# Editing a minibinder against acyl carrier protein

The target is acyl carrier protein from Actinomycetes.

Target sequence: MSTTETVASTIKAHILAEFLPGTPSEELDNSYDLIDNGVVDSLGLLRLISWVEQRFHVPLDEVELSPDDFRSIDAIGHFVEASTRS

Starting binder: SNSSYSDRVLKIAIRYAIRVLRELINKATDRGDPIEKIESYADQASILIAMLKGDPIPDEIIEKLEEGVKRYKDNPEVAEIIKNLIKLAKEAQ

The predicted pose of the binder on its target:
């Protein structure tokens, strides 16, 4: 509960601040498709992946990325947790 | 001092973004979305592929990126990332 929600809430705060300024947190569902709905375009995706790598220390050179991993806040959170578990 | 690692991370992100764009093009085509949307995805993919290969990027593509800086004027961090991509693209020429 707390650890996954903390990672997801950190990602949500970042996405709201960088991609949806002025949008209240309750208006963005964690399962909302950020890519299909144009919230994150391809250049934004480069920035978001780099931020996730730096913020959570994801070993990107050691993990496989699937096209769905950065599709939503929850997907990114699950990717971060799966990539950083020892 | 981690420029080699940072360069690898950027290339990983570029390859991922290209895969996402291919899926977006396929979905847009299947749905019959406007051609302008498909052309935008294709332009983005062409830029990313050129960056990945170290190939020169056409001036008209750089102009589209500069328009993107205007689009993200309200978010200086995004605009700076686009400016850095423009800089790298121009240096590759």
């Amino acid at each position: 509960m707390s650890t996954t929600e903390t990672v997801a809430s950190t990602i949500k705060a970042h996405i709201l601040a960088e991609f949806l300024p002025g949008t209240p947190s309750e208006e963005l569902d964690n399962s909302y498709d950020l890519i299909d709905n144009g919230v994150v375009d391809s250049l934004g995706l480069l920035r978001l992946i780099s931020w996730v790598e730096q913020r959570f220390h994801v070993p990107l050179d050691e993990v496989e990325l699937s096209p769905d991993d950065f599709r939503s806040i929850d997907a990114i959170g699950h990717f971060v947790e799966a990539s950083t578990r020892s | 001092s981690n420029s080699s690692y940072s360069d690898r991370v950027l290339k990983i992100a570029i390859r991922y973004a290209i895969r996402v764009l291919r899926e977006l093009i396929n979905k847009a085509t299947d749905r019959g979305d406007p051609i302008e949307k498909i052309e935008s995805y294709a332009d983005q993919a062409s830029i990313l592929i050129a960056m990945l290969k170290g190939d020169p990027i056409p001036d008209e593509i750089i102009e589209k990126l500069e328009e993107g800086v205007k689009r993200y004027k309200d978010n200086p961090e995004v605009a700076e990332i686009i400016k850095n991509l423009i800089k790298l693209a121009k240096e590759a020429q």

Every structure and outcome here is a computed prediction, and no affinity has been measured.

## R19I and E23V

Problem: What happens when R19I and E23V replace two charged residues on the binder's first helix?

Solution: The pair is expected to hurt badly. In the starting design, R19 hydrogen-bonds to the backbone of target L65, while E23 rests against target P67 and forms a salt bridge with R71. Neither new side chain can make those polar interactions. The candidate has no reliable docked structure, and the two edits cannot be judged separately.

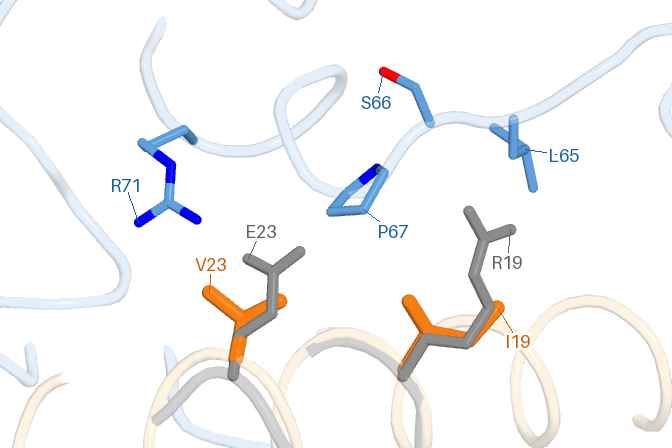
R19I and E23V near target L65, S66, P67 and R71, with old side chains gray, new ones orange and target residues blue. Each close-up shows one of several predicted models, with close polar atoms joined by dashes; a bond that most other predictions lack is treated as absent in the text.

## I14M

Problem: How does a more flexible hydrophobic residue fare in helix 1, with I14M?

Solution: It is expected to make little difference, so the starting design stays. Methionine touches target L46 just as isoleucine does, suggesting that either hydrophobic shape serves here.

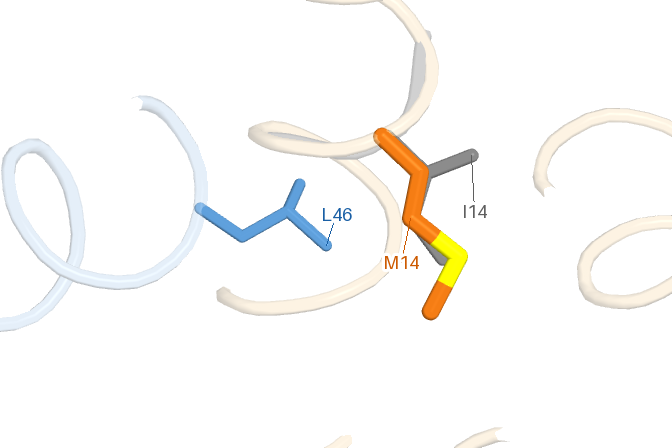
I14M beside target L46.

## V9F and V20L

Problem: What comes of enlarging two helix 1 valines with V9F and V20L?

Solution: This is expected to hurt severely. Binder V9 lies against target E53, and V20 nestles against target I35 and L45. With both enlarged, no convincing complex emerges. Crowding is plausible, though it could arise at either site.

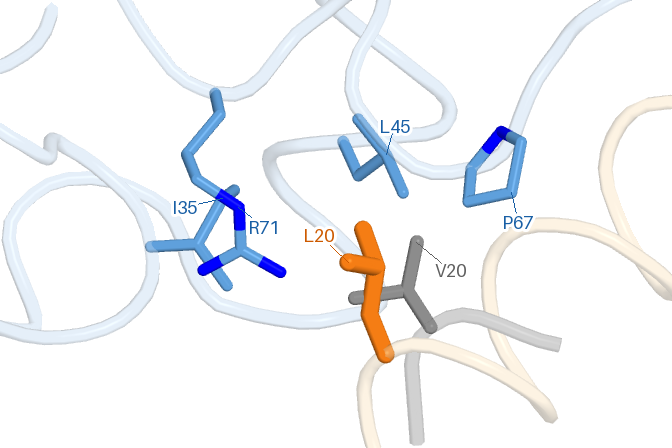
V20L with target I35, L45, P67 and R71.

## R19E

Problem: What does reversing a charge on helix 1 with R19E do?

Solution: The edit is expected to help, and this candidate becomes the best design so far. Binder E19 gives up arginine's hydrogen bond to target L65 and finds no lasting partner, so that bond appears dispensable. Elsewhere, binder Y72 meets target E18, and binder E77 touches and hydrogen-bonds to target W51. The binder may settle differently, but the local contacts do not explain the gain.

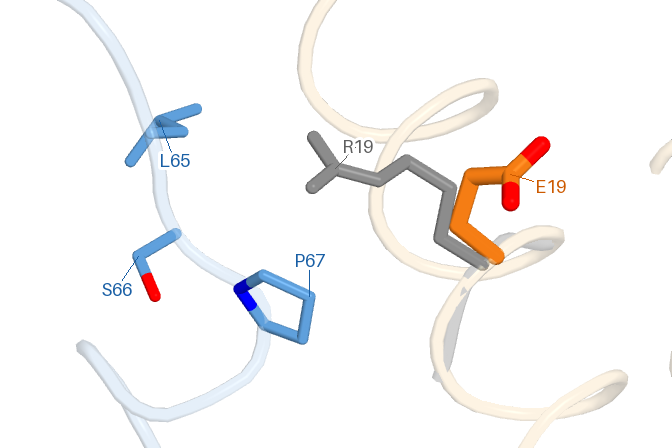
R19E near target L65, S66 and P67.

## A17W and V20Y

Problem: How does helix 1 respond to the aromatic edits A17W and V20Y?

Solution: They are expected to hurt greatly. Binder A17 only grazes target S42, L45 and L46, and V20 fits against target I35 and L45. The candidate cannot be placed on the target with confidence. Two large rings a helical turn apart may need more room than this surface offers.

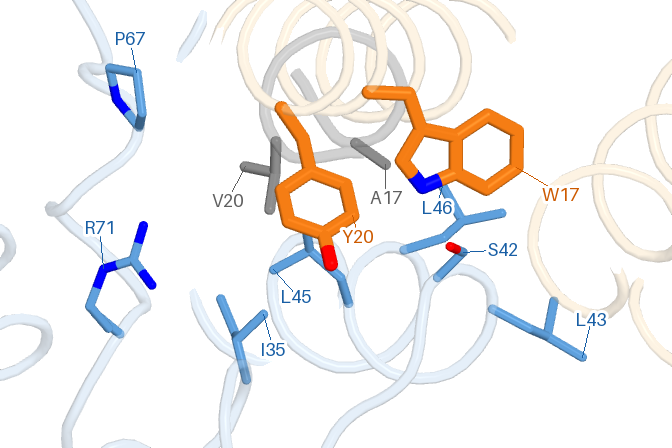
A17W and V20Y with target I35, S42, L45 and L46.

## Y5F

Problem: What is the effect of Y5F, which removes a hydroxyl near the start of helix 1?

Solution: Y5F is expected to hurt a great deal. Binder Y5 both leans on target E53 and hydrogen-bonds to it, whereas phenylalanine hardly reaches it. Binder Q44 also loses its packing with target S42, Y72 leaves target E18, and E77 loses its hydrogen bond to target W51. The hydroxyl probably helps anchor this end of the helix.

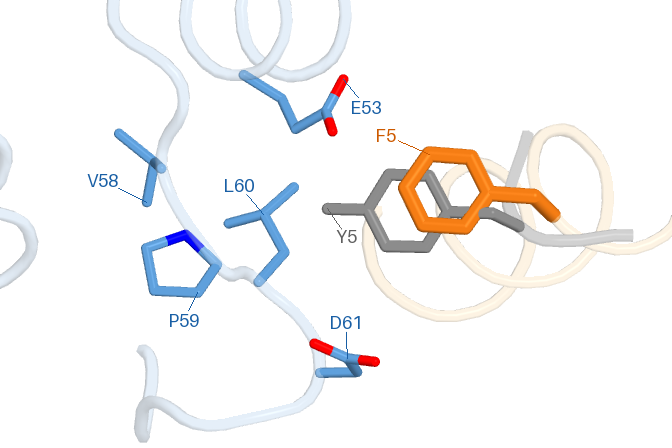
Y5F near target E53, V58, L60 and D61.

## Y16E and Y72I

Problem: What follows from replacing tyrosines in helices 1 and 3 with Y16E and Y72I?

Solution: Together they are expected to hurt heavily, leaving no dependable binding pose. Binder Y16 sits among target L45, I49, L65, S66, P67 and F70, and hydrogen-bonds to the backbone of S66, P67 and F70. Binder Y72 touches only target E18. Putting a charge into Y16's largely hydrophobic pocket is the likelier cause, although this candidate does not isolate it.

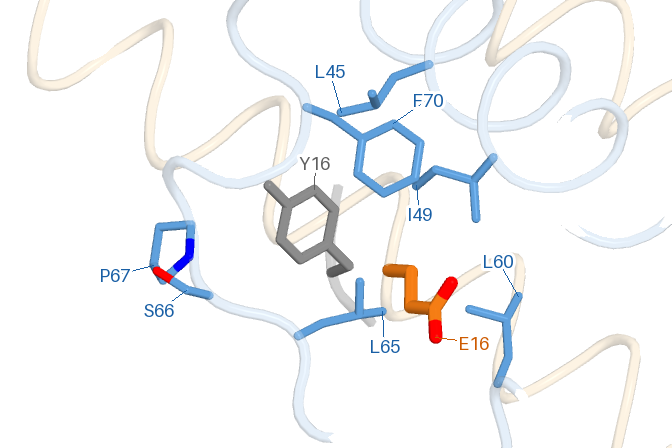
Y16E laid onto the earlier design's pose, with target L45, I49, L65, S66, P67 and F70.

## R8Y

Problem: How does trading a charge for a ring in helix 1, with R8Y, turn out?

Solution: The swap is expected to hurt sharply. Binder R8 forms a salt bridge with target D61, while tyrosine merely rests against it. Binder I12 loses contact with D61 too, and binder E77 parts from target W51. The target's aspartate seems to need a positive partner.

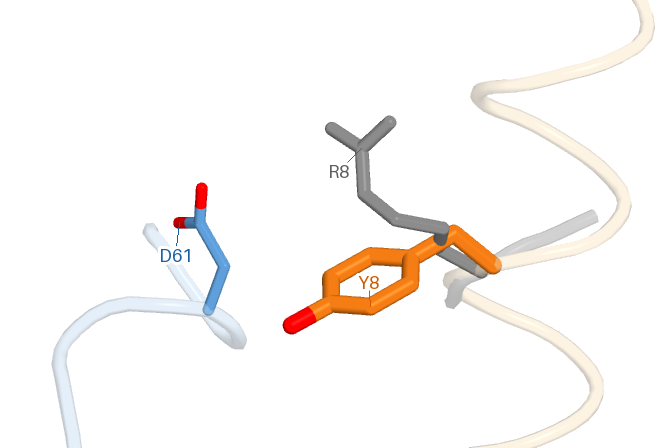
R8Y beside target D61.

## V20K and I81S

Problem: What do the polar edits V20K in helix 1 and I81S in helix 4 do?

Solution: They are expected to hurt substantially, and the docking becomes uncertain. Lysine brings a charge to where binder V20 meets hydrophobic target I35 and L45. Serine removes most of the side chain with which binder I81 covers target R47, S50 and W51. Either change could be responsible.

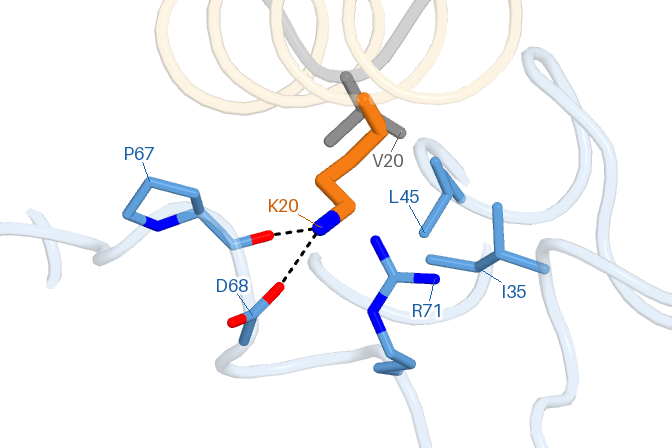
V20K with target I35, L45, P67, D68 and R71.

## A17I

Problem: What happens when A17I alone adds bulk to the middle of helix 1?

Solution: It is expected to hurt. Binder I17 makes fuller contact than alanine, reaching target S42, L45, L46 and I49, and binder L10 and I82 pick up target L46 and L43, respectively. However, binder V9, I12 and I14 lose their respective contacts with target E53, L60 and L46. Binder E77 also approaches the like-charged target E18. The larger side chain may lever the helix out of its seat.

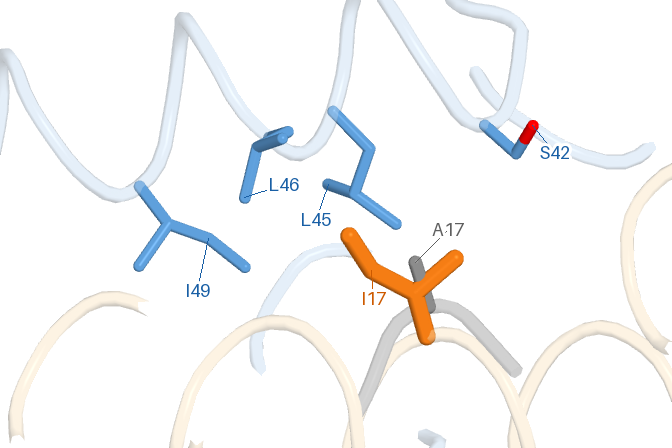
A17I with target S42, L45, L46 and I49.

## I12R

Problem: How does I12R, a long positive side chain in helix 1, fare?

Solution: This edit is expected to hurt. Binder I12 lies against target L60 and D61. Arginine instead hydrogen-bonds to the backbone of target L60 and V63 and touches L65, while binder Y72 and E77 lose their contacts with target E18 and W51. The new hydrogen bonds apparently do not make up for isoleucine's compact fit.

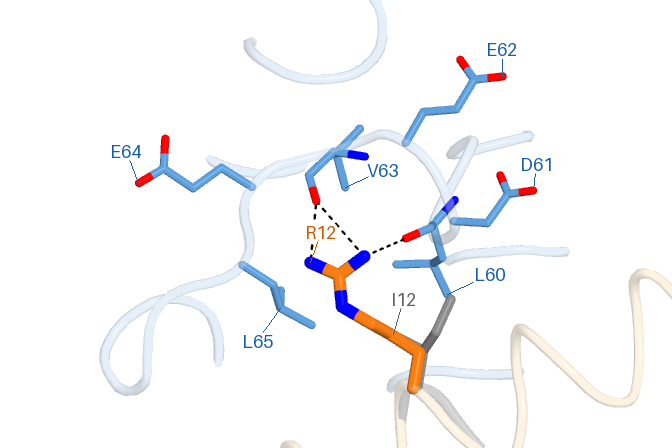
I12R near target L60, D61, V63 and L65.

## N75K

Problem: What does N75K do in the loop before the binder's fourth helix?

Solution: It is expected to help, and joins R19E in the best design so far. Neither asparagine nor lysine holds a contact with the target, so the contacts leave the gain unexplained. Binder Y72 and E77 actually let go of target E18 and W51, suggesting that those interactions are optional.

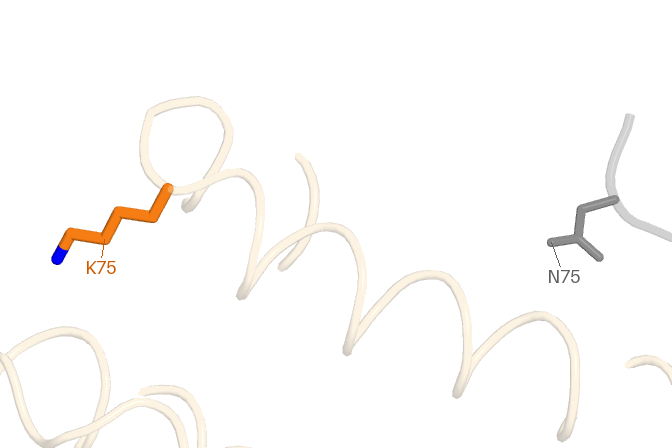
N75K with the old binder laid onto the new pose and no target residue close enough to draw.

## Q44E and I47G

Problem: What results from changing the binder's second helix with Q44E and I47G?

Solution: The combination is expected to help, and both edits enter the best design so far. Like glutamine, binder E44 sits against target S42 and hydrogen-bonds to its side chain and backbone. A charged carboxylate may accept those bonds more strongly. Binder position 47 has no persistent target contact before or after, and neither edit can be credited alone.

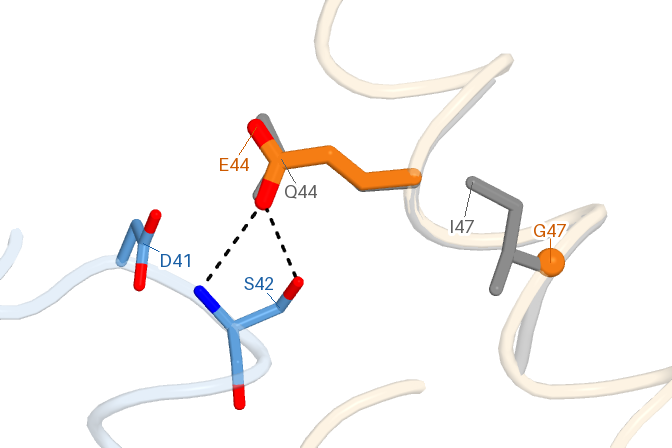
Q44E and I47G with target D41 and S42.

## N26F

Problem: What does a ring late in helix 1, from N26F, change?

Solution: It is expected neither to help nor to hurt appreciably, and is not kept. Neither side chain engages the target, so the ring presumably has nothing there to cover.

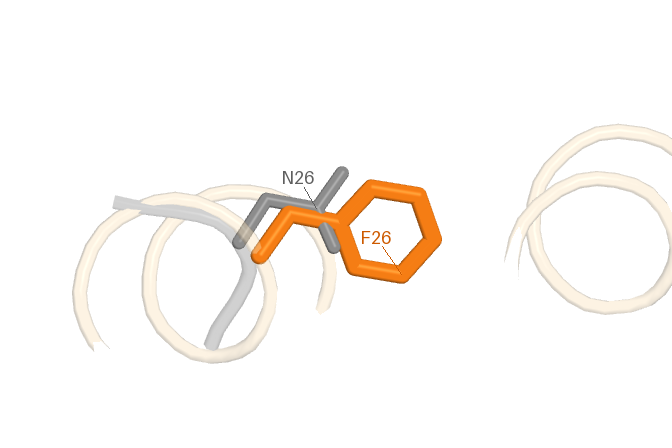
N26F, with no target residue near enough to draw.

## E63K

Problem: How does the charge reversal E63K in helix 3 play out?

Solution: The expected effect is negligible, and the best design so far stands. Binder position 63 stays clear of the target with either charge, which probably explains the indifference.

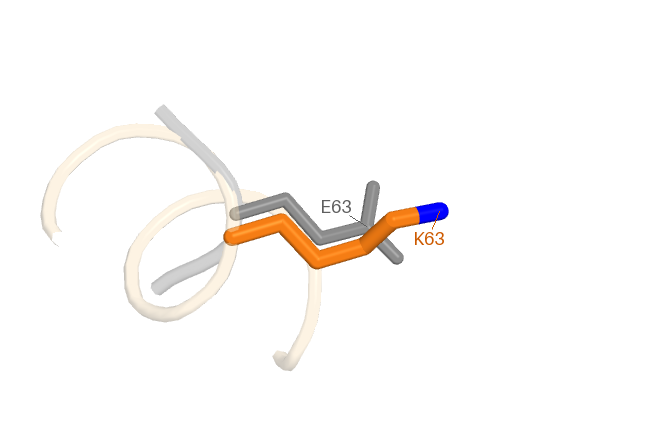
E63K, with no target residue close enough to show.

## E19Y

Problem: What happens when E19Y puts an aromatic residue at this helix 1 position?

Solution: E19Y is expected to hurt. In the best design so far, binder E19 has come to rest against target P67, and tyrosine does the same. The contacts do not account for the loss.

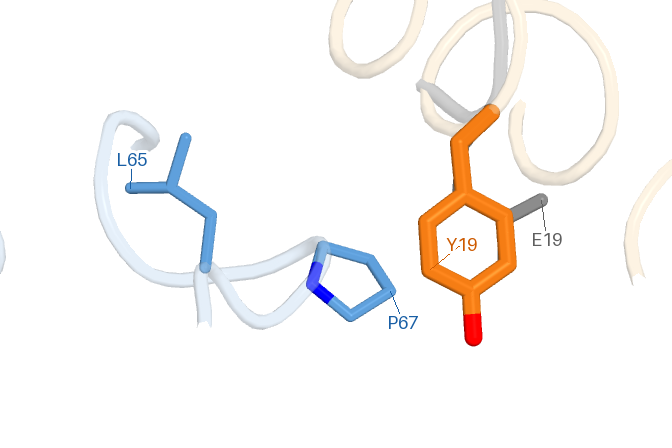
E19Y near target L65 and P67.

## E23H

Problem: What is the effect of changing a helix 1 glutamate to histidine with E23H?

Solution: The change is expected to hurt. Binder E23 touches target P67 and forms a salt bridge with R71, despite lying near the negative D68. Histidine only brushes R71. Losing the bridge and the proline contact seems to outweigh any relief from repulsion.

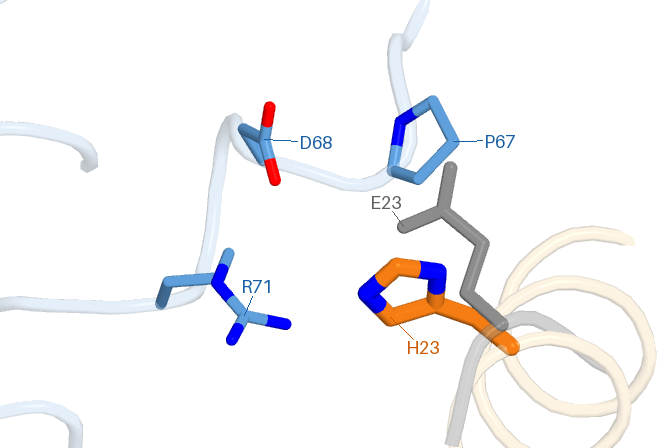
E23H with target P67, D68 and R71.

## The final design

The best design overall carries R19E, Q44E, I47G and N75K. Its interface is predicted with confidence, and it is expected to be far better than the start.

Final sequence: SNSSYSDRVLKIAIRYAIEVLRELINKATDRGDPIEKIESYADEASGLIAMLKGDPIPDEIIEKLEEGVKRYKDKPEVAEIIKNLIKLAKEAQ

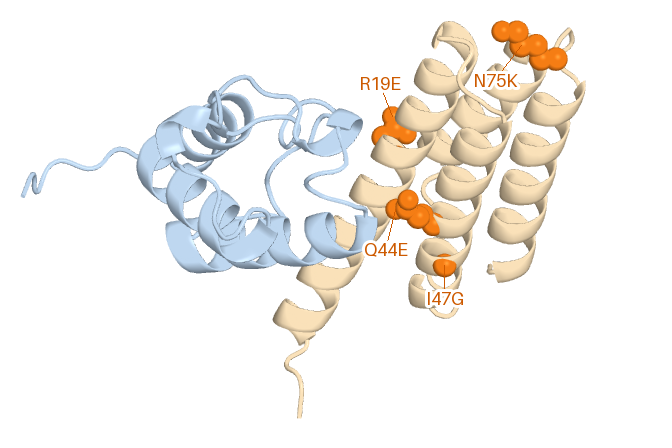
The final complex, with the target pale blue, the binder pale orange and side chains that differ from the start as orange spheres.

## What this target wants

The predictions favor an interface carried by the binder's first helix. At its center, Y16 fills the pocket around target L45, I49, L65 and F70 and hydrogen-bonds to the loop backbone. Modest hydrophobic residues surround it: I12 against target L60, A13 and I14 against L46, and V20 and L24 against I35. Position 14 also accepts methionine, while position 17 does best as alanine. Every candidate replacing V20 fares far worse, though each carries a second edit.

Around this core, the predictions favor matched polar partners: the hydroxyl of binder Y5 for target E53, positive R8 for target D61, and negative E23 for target R71. Glutamate is preferred to arginine or tyrosine at binder position 19. The final model also pairs binder R31 with target D36, while helix 2 offers E44 to target S42 and hydrophobic L48 and M51 to target L46. Binder K75 and G47 belong to the favored design without any clear contact role.

The predictions argue against adding bulk at position 17, putting charge into the hydrophobic core, or removing the polar partners of target E53, D61 and R71. New contacts at one residue are a poor guide when others slip along the helix.